Target, a bacterial virulence factor domain-containing protein: MAVYQVLYWRDIPAQVRVFGGSSGGRRPLSRPMPDWFQQEIDRVAMRDGLTGTDAYLDEWQWSGKQEWPGEEEEVEAVAEAVLKQLEDGYDRG

Starting nanobody binder, numbered sequentially along the chain: DVQLVESGGGLVQPGGSLRLSCAASGRTDGIIVMGWFRQAPGKEREFIGAIVVDIGRVYYAVSEKGRFTISRDNSKNTLYLQMNSLRPEDTAVYYCAALTSEPTGDEEVTEKYWGQGTLVTVSS

Predicted starting complex, target first:
């Protein structure tokens, strides 16, 4: 059973990390969201006047650990699935 | 706990260059973002830019237009600020900051750490 976390800036996902179930793999596999999520962070920060302030640094947060509910157990495949789910669910406005 | 130590500050002539370093030590594997700030006399602290450690993405303040470059040496947990074409208005104390994240139960707890700062004086 794979466990993952999402790094957010405010409510915008930026990165996923996936933990393997084996005792030999202590480092999680990390993968960035597609580049347009970074552009979205920049756009929101500029729109809301947060660039140039401490708020840009302060808004980064890992989610709590979440279990991947699907049948896939391979960490690279889980990471890809989580990235797709986050991308498909994101409202571009 | 994380300790941040800035170095590389000093006196430099207008038009000159300077490279600042910020060495991170202690519990550094929890660091998620590192950044540079500065505070000139009589002004509020100003964000310069930051790097998201895992993915290496650098974010610059909108007001910073190409004179400053942020980089990081992953093997040494050291953040750099390369400053070029320095002007007297760049005179300030430059601070390094790091944001850490640690799991606690179902949540992640974040902490922010600051270095003591390094003085940069741009004057002829």
């Amino acid at each position: 059973m794979a466990v993952y976390q999402v790094l957010y800036w405010r409510d915008i996902p930026a990165q996923v990390r996936v933990f393997g179930g084996s005792s030999g793999g202590r480092r999680p596999l990390s993968r960035p969201m597609p580049d347009w999520f970074q552009q979205e962070i920049d756009r929101v920060a500029m729109r809301d006047g947060l660039t140039g302030t401490d708020a840009y640094l302060d808004e980064w947060q890992w989610s709590g650990k979440q279990e991947w509910p699907g049948e896939e157990e391979e960490v690279e495949a889980v990471a890809e699935a989580v990235l797709k789910q986050l991308e498909d669910g994101y409202d571009r406005g | 706990d994380v300790q941040l130590v800035e170095s590389g500050g000093g006196l430099v002539q207008p038009g000159g260059s300077l490279r600042l370093s910020c060495a991170a030590s202690g519990r550094t594997d929890g660091i998620i973002v590192m950044g540079w700030f500065r505070q000139a006399p009589g002004k509020e602290r100003e964000f310069i830019g930051a790097i998201v450690v895992d993915i290496g993405r650098v974010y610059y303040a909108v007001s910073e237009k190409g004179r400053f470059t942020i980089s990081r040496d992953n093997s040494k947990n050291t953040l750099y600020l390369q400053m070029n074409s320095l002007r007297p208005e760049d005179t300030a104390v430059y601070y390094c900051a790091a944001l850490t994240s640690e799991p606690t139960g179902d949540e992640e707890v974040t902490e922010k750490y600051w270095g003591q700062g390094t003085l940069v004086t741009v004057s002829s």

All structures and binding effects described here are computed, not measured.

## Round 1

How does Glu108Gly, in the binder's CDR3, compare with the starting sequence?

Prediction: It is computed to be neutral, and the start remains the parent sequence. Glu108 hydrogen-bonds to target Gln5 and Gln61 and rests against target Trp62, whereas glycine only grazes the last two. A new contact between binder Ile32 and target Leu7 may offset the loss.

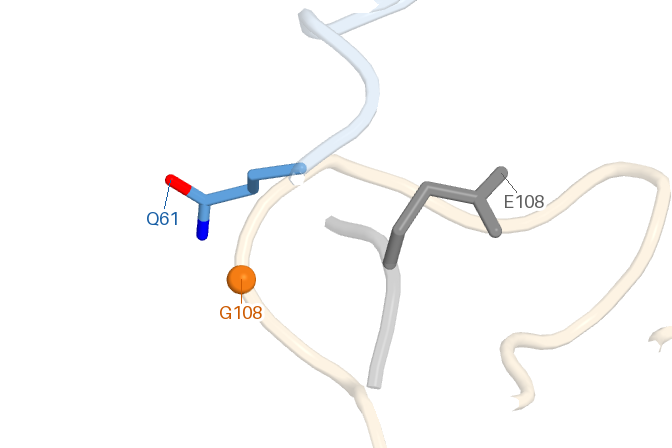
Glu108Gly near target Gln61, with the old binder overlaid on the new pose (old side chain gray, new residue orange, target blue). The close-ups each come from a single predicted structure, whose polar contacts are dashed; the text follows the consensus of the predictions, so the two can differ.

## Round 2

What does Ala50Tyr do in the binder's CDR2?

Prediction: It is predicted to impair binding and is dropped. Alanine just reaches target Leu57, and the tyrosine cannot be placed reliably. The ring may lack room, but that explanation is uncertain.

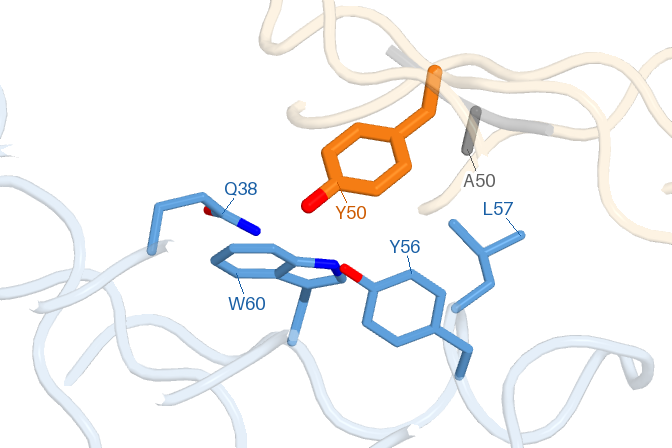
Ala50Tyr with target Gln38, Tyr56, Leu57 and Trp60.

## Round 3

How does the binder fare with Ile32Met in CDR1?

Prediction: It is far superior by the score and becomes the parent sequence. Isoleucine lies against target Trp60 and Trp62, while methionine keeps only Trp60 in this model. Contacts elsewhere with target Ser30 and Thr51 also disappear. A flexible, unbranched chain may suit this aromatic surface, but the contacts do not explain the gain.

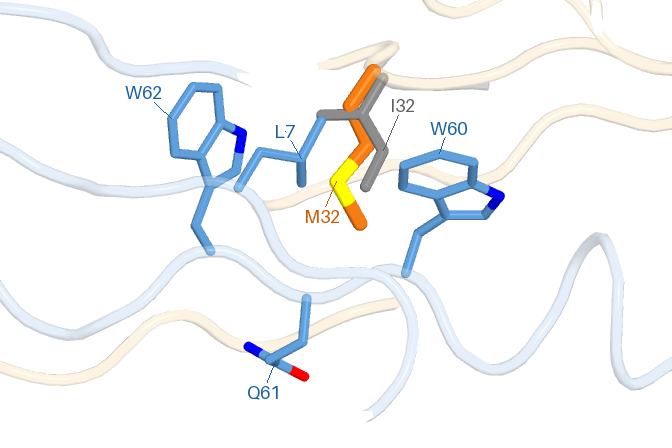
Ile32Met with target Leu7, Trp60, Gln61 and Trp62.

## Round 4

What follows from Asp106Arg + Thr110Gly in the binder's CDR3?

Prediction: The pair is computed to be strongly unfavorable and is not kept. Asp106 loses its faint contact with target Gly64 and Lys65, as does position 110 with target Trp60 and Gln61. Binder Glu108 also loses its backbone hydrogen bond to target Gln61. The loop may be unsettled, though neither substitution can be blamed alone.

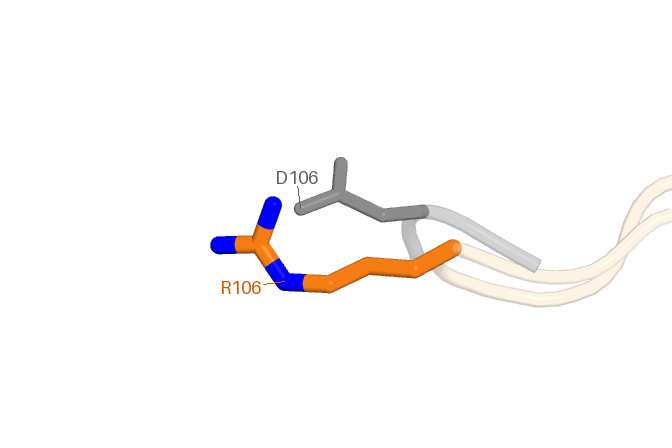
Asp106Arg, with no target residue near enough to show.

## Round 5

Does Ala97Phe, in the binder's CDR3, change the outlook?

Prediction: It is predicted to impair binding greatly, so alanine stays. The ring presses against target Leu57, which alanine only skims, but binder Val33 and Lys112 lose their contacts with that leucine. The added bulk seems to displace useful neighbors.

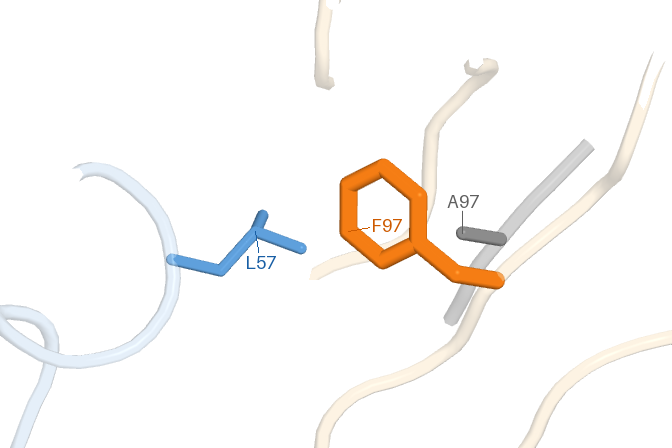
Ala97Phe beside target Leu57.

## Round 6

What is the effect of Asp54Glu in the binder's CDR2?

Prediction: It is about level by the score, and the parent sequence stands. The longer acid keeps the hydrogen bond to target Gln15, adds one to target Ser30 and forms a salt bridge with target Arg17. The cost of ordering and desolvating it may cancel those additions.

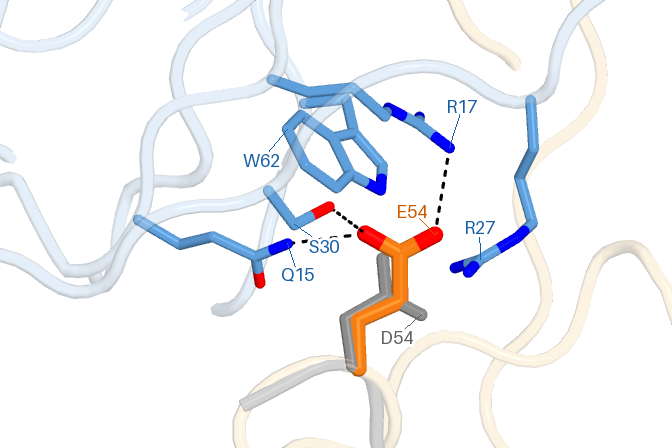
Asp54Glu with target Gln15, Arg17 and Ser30.

## Round 7

And Asp54Asn at the same binder position?

Prediction: This substitution is computed to be highly unfavorable and is discarded. Asparagine still hydrogen-bonds to target Gln15 but fits against it less closely, and binder Tyr59 loses target Ile41. Since both acids do better than the amide, negative charge probably matters here, near target Arg17.

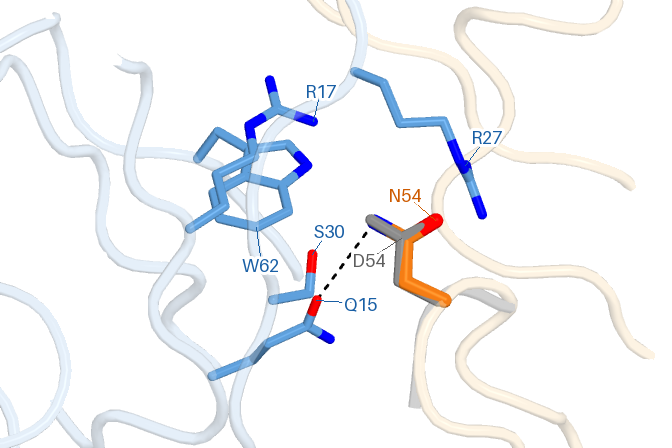
Asp54Asn with target Gln15, Arg17 and Ser30.

## Round 8

How does Tyr59Lys, in the binder's CDR2, compare with the parent sequence?

Prediction: It is far inferior by the score, so tyrosine is retained. The ring spans target Gln38, Ile41, Tyr56 and Trp60. Lysine keeps only Tyr56 of these and adds a salt bridge to target Asp42. A charge pair apparently cannot replace broad aromatic coverage of this largely nonpolar patch.

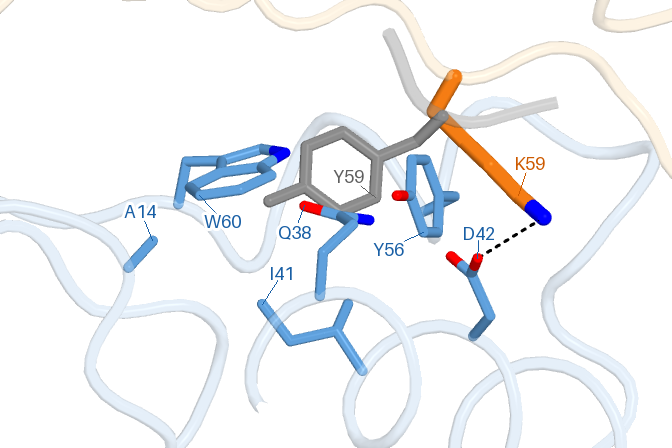
Tyr59Lys with target Gln38, Ile41, Asp42, Tyr56 and Trp60.

## Round 9

What happens with Arg57Tyr in the binder's CDR2?

Prediction: Binding is predicted to stay about the same, and arginine remains. It hydrogen-bonds to target Gln38 and the Met33 backbone and pairs with target Asp35. Tyrosine simply leans on Gln38, while binder Tyr59 gains target Asp42. The polar links may bring little net benefit because water competes for them.

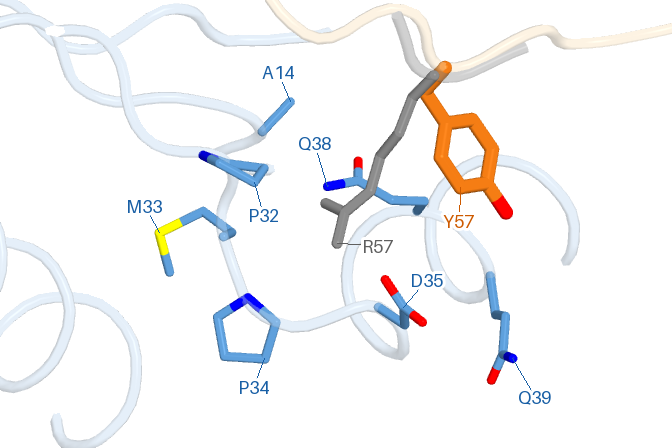
Arg57Tyr with target Met33, Asp35 and Gln38.

## Round 10

What does Asp54Glu + Val58Thr do in the binder's CDR2?

Prediction: The pair is predicted to improve binding, and both enter the parent sequence. Glu54 again adds links to target Ser30 and Arg17, Thr58 keeps valine's backbone hydrogen bond to target Gln38, and binder Val62 regains target Thr51. Asp54Glu alone is neutral, so the gain appears to need threonine, either by itself or in combination.

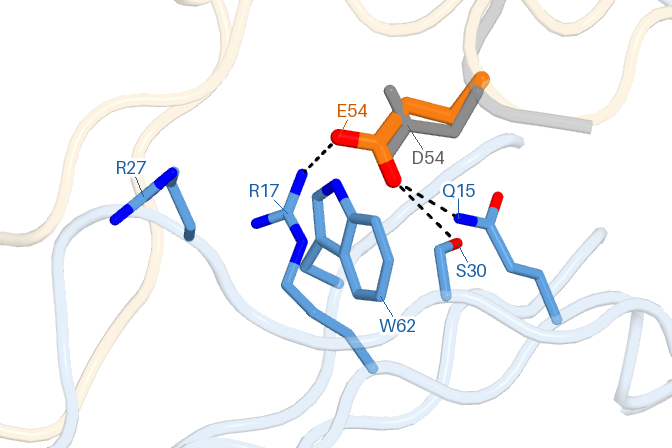
Asp54Glu, one of the pair, with target Gln15, Arg17 and Ser30.

## Round 11

How does the binder respond to Thr58Tyr + Leu99Ala, in CDR2 and CDR3?

Prediction: The combination is computed to be very unfavorable and is set aside. Tyr58 lacks threonine's backbone hydrogen bond to target Gln38, and Ala99 gives up leucine's contacts with target Leu57, Asp58 and Trp60. Either loss could matter, and their shares cannot be separated.

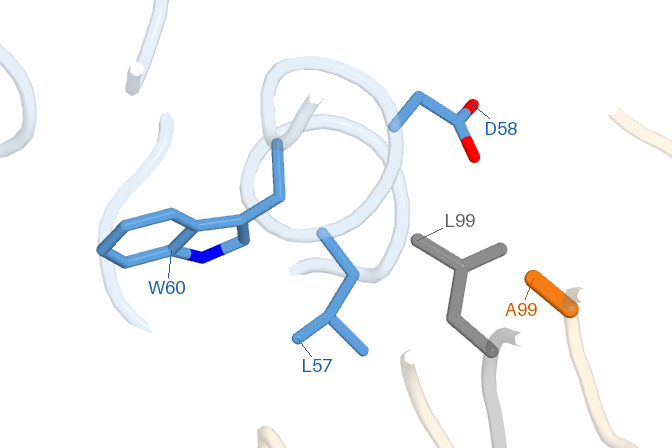
Leu99Ala with target Leu57, Asp58 and Trp60.

## Round 12

What comes of Thr110Asn in the binder's CDR3?

Prediction: It is computed to be favorable and joins the parent sequence. Threonine only brushes target Trp60 and Gln61, whereas asparagine hydrogen-bonds to the Trp60 backbone and to Gln61. Its amide seems well matched to this target strand, enough to outweigh binder Leu99 losing target Leu57 and Trp60.

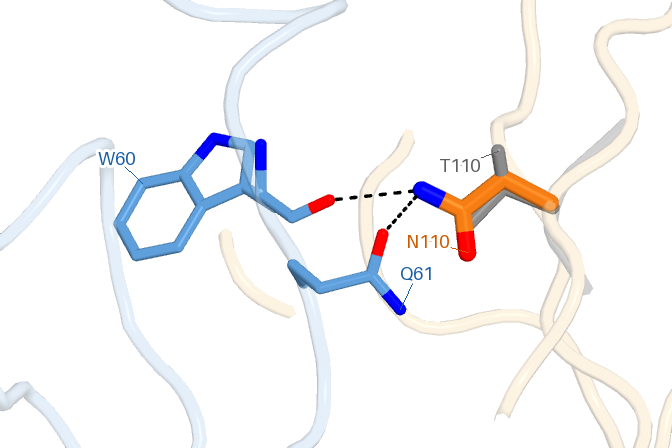
Thr110Asn with target Trp60 and Gln61.

## Round 13

How does Asp29Phe, in the binder's CDR1, fare?

Prediction: It is much inferior by the score and is not carried forward. Neither residue makes lasting contact with the target. Elsewhere, binder Val62 gains target Met46 and binder Tyr59 loses target Asp42, small changes that do not explain so large a drop.

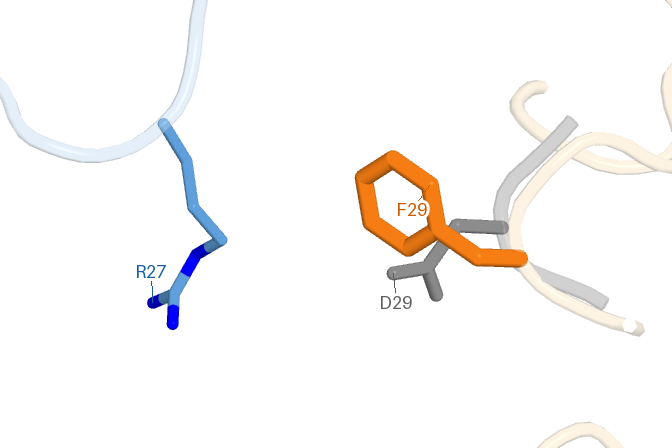
Asp29Phe with target Arg27.

## Round 14

What does Ser101Arg do in the binder's CDR3?

Prediction: It is predicted to impair binding severely, so serine stays. Arginine hydrogen-bonds to the backbone of target Trp62, a residue serine scarcely reaches. However, binder Tyr59 loses target Asp42, and binder Val62 and Leu99 change partners. Accommodating a long, charged chain may cost more than the bond returns.

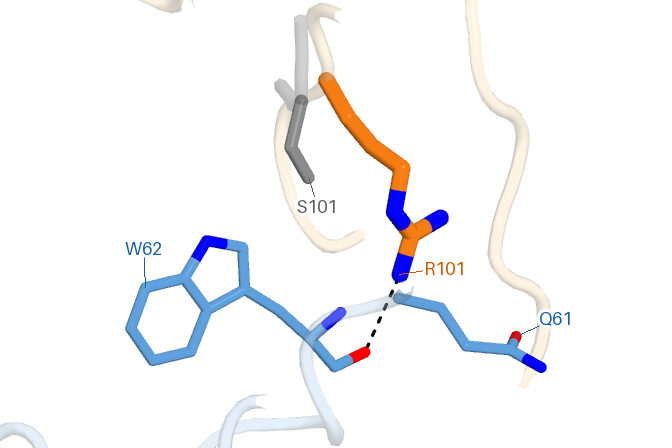
Ser101Arg with target Gln61 and Trp62.

## Round 15

What is the effect of Leu99Phe in the binder's CDR3?

Prediction: It is computed to be strongly unfavorable, and leucine is kept. The contact moves from target Asp58 to Leu57. Farther off, binder Ile55 loses target Pro32, and binder Arg57 trades target Met33 and Asp35 for Asp42. The rigid ring may alter how the whole binding face sits.

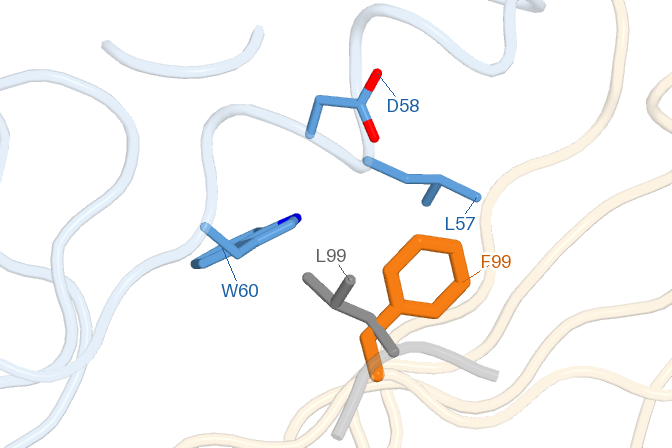
Leu99Phe with target Leu57, Asp58 and Trp60.

## Round 16

How does Met32Ile + Ile55Val, in the binder's CDR1 and CDR2, compare?

Prediction: It is inferior by the score, leaving the parent sequence unchanged. Met32 here contacts target Trp60 and Trp62, while isoleucine contacts Leu7 and Trp62. Val55 preserves the contacts with target Gln15 and Pro32. The result fits the earlier preference for methionine, although the smaller valine may contribute.

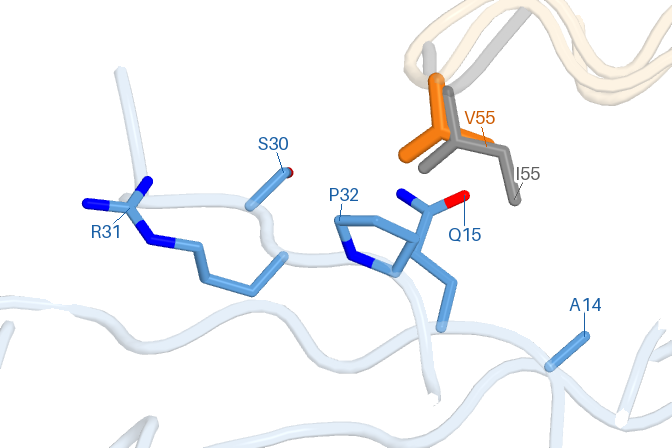
Ile55Val with target Gln15, Ser30 and Pro32.

## Round 17

What happens with Asn110Ile in the binder's CDR3?

Prediction: It is predicted to impair binding sharply and is dropped. The isoleucine side chain cannot make asparagine's hydrogen bonds to target Trp60 and Gln61, and it finds no stable contact instead. This supports the inference that the position rewards polar bonding.

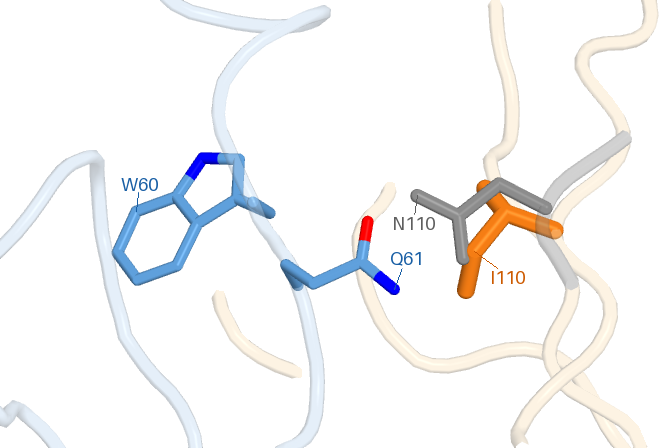
Asn110Ile with target Trp60 and Gln61.

## Round 18

What follows from Ala97Tyr + Asp106Asn in the binder's CDR3?

Prediction: The pair is computed to be unfavorable and is not adopted. Before and after, position 97 only skims the target around Leu57, and position 106 around Gly64. Yet the binder shifts: its Arg45 loses the salt bridge to target Asp54, its Val33 loses target Trp60, and its Phe37 loses target Leu57. Bulk at 97 is a plausible cause, as with phenylalanine, but is not isolated here.

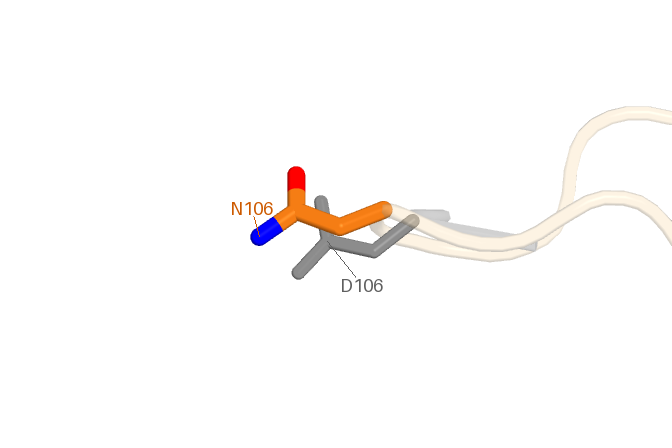
Asp106Asn, with no target residue close enough to draw.

## What the predictions favor

The best design comes from round 12. It carries Ile32Met + Asp54Glu + Val58Thr + Thr110Asn, is far superior to the start by the score, and has a confidently modelled interface.

Its sequence: DVQLVESGGGLVQPGGSLRLSCAASGRTDGIMVMGWFRQAPGKEREFIGAIVVEIGRTYYAVSEKGRFTISRDNSKNTLYLQMNSLRPEDTAVYYCAALTSEPTGDEEVNEKYWGQGTLVTVSS

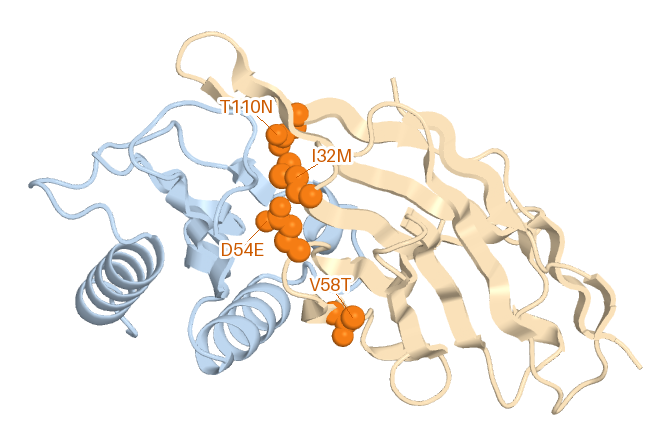
The final complex, with the target pale blue, the binder pale orange and side chains that differ from the start as orange spheres.

The predictions favor nonpolar and aromatic cover for target Tyr56, Leu57, Trp60 and Trp62. On the binder, that means methionine at 32 and tyrosine at 59, supported in the model by the untested Val33, Phe37, Phe47 and Val52. Leucine is the best of the residues tried at binder position 99.

Around this core, they favor an acid at binder position 54, facing target Gln15 and Ser30, with glutamate doing best alongside binder Thr58. Asparagine at 110 supplies hydrogen bonds to the target strand at Trp60 and Gln61. Binder Arg45 and Lys112, also untested, complement the acidic patch of target Asp54 and Asp58. Binder positions 57 and 108 each tolerate the replacement tried, despite their hydrogen bonds.

On the binder, the predictions disfavor large rings at 50, 97 and 99, a neutral amide at 54, lysine at 59, isoleucine at 110, phenylalanine at 29 and arginine at 101. An added hydrogen bond or salt bridge does not by itself mean better predicted binding, so each substitution is best judged together with what it displaces.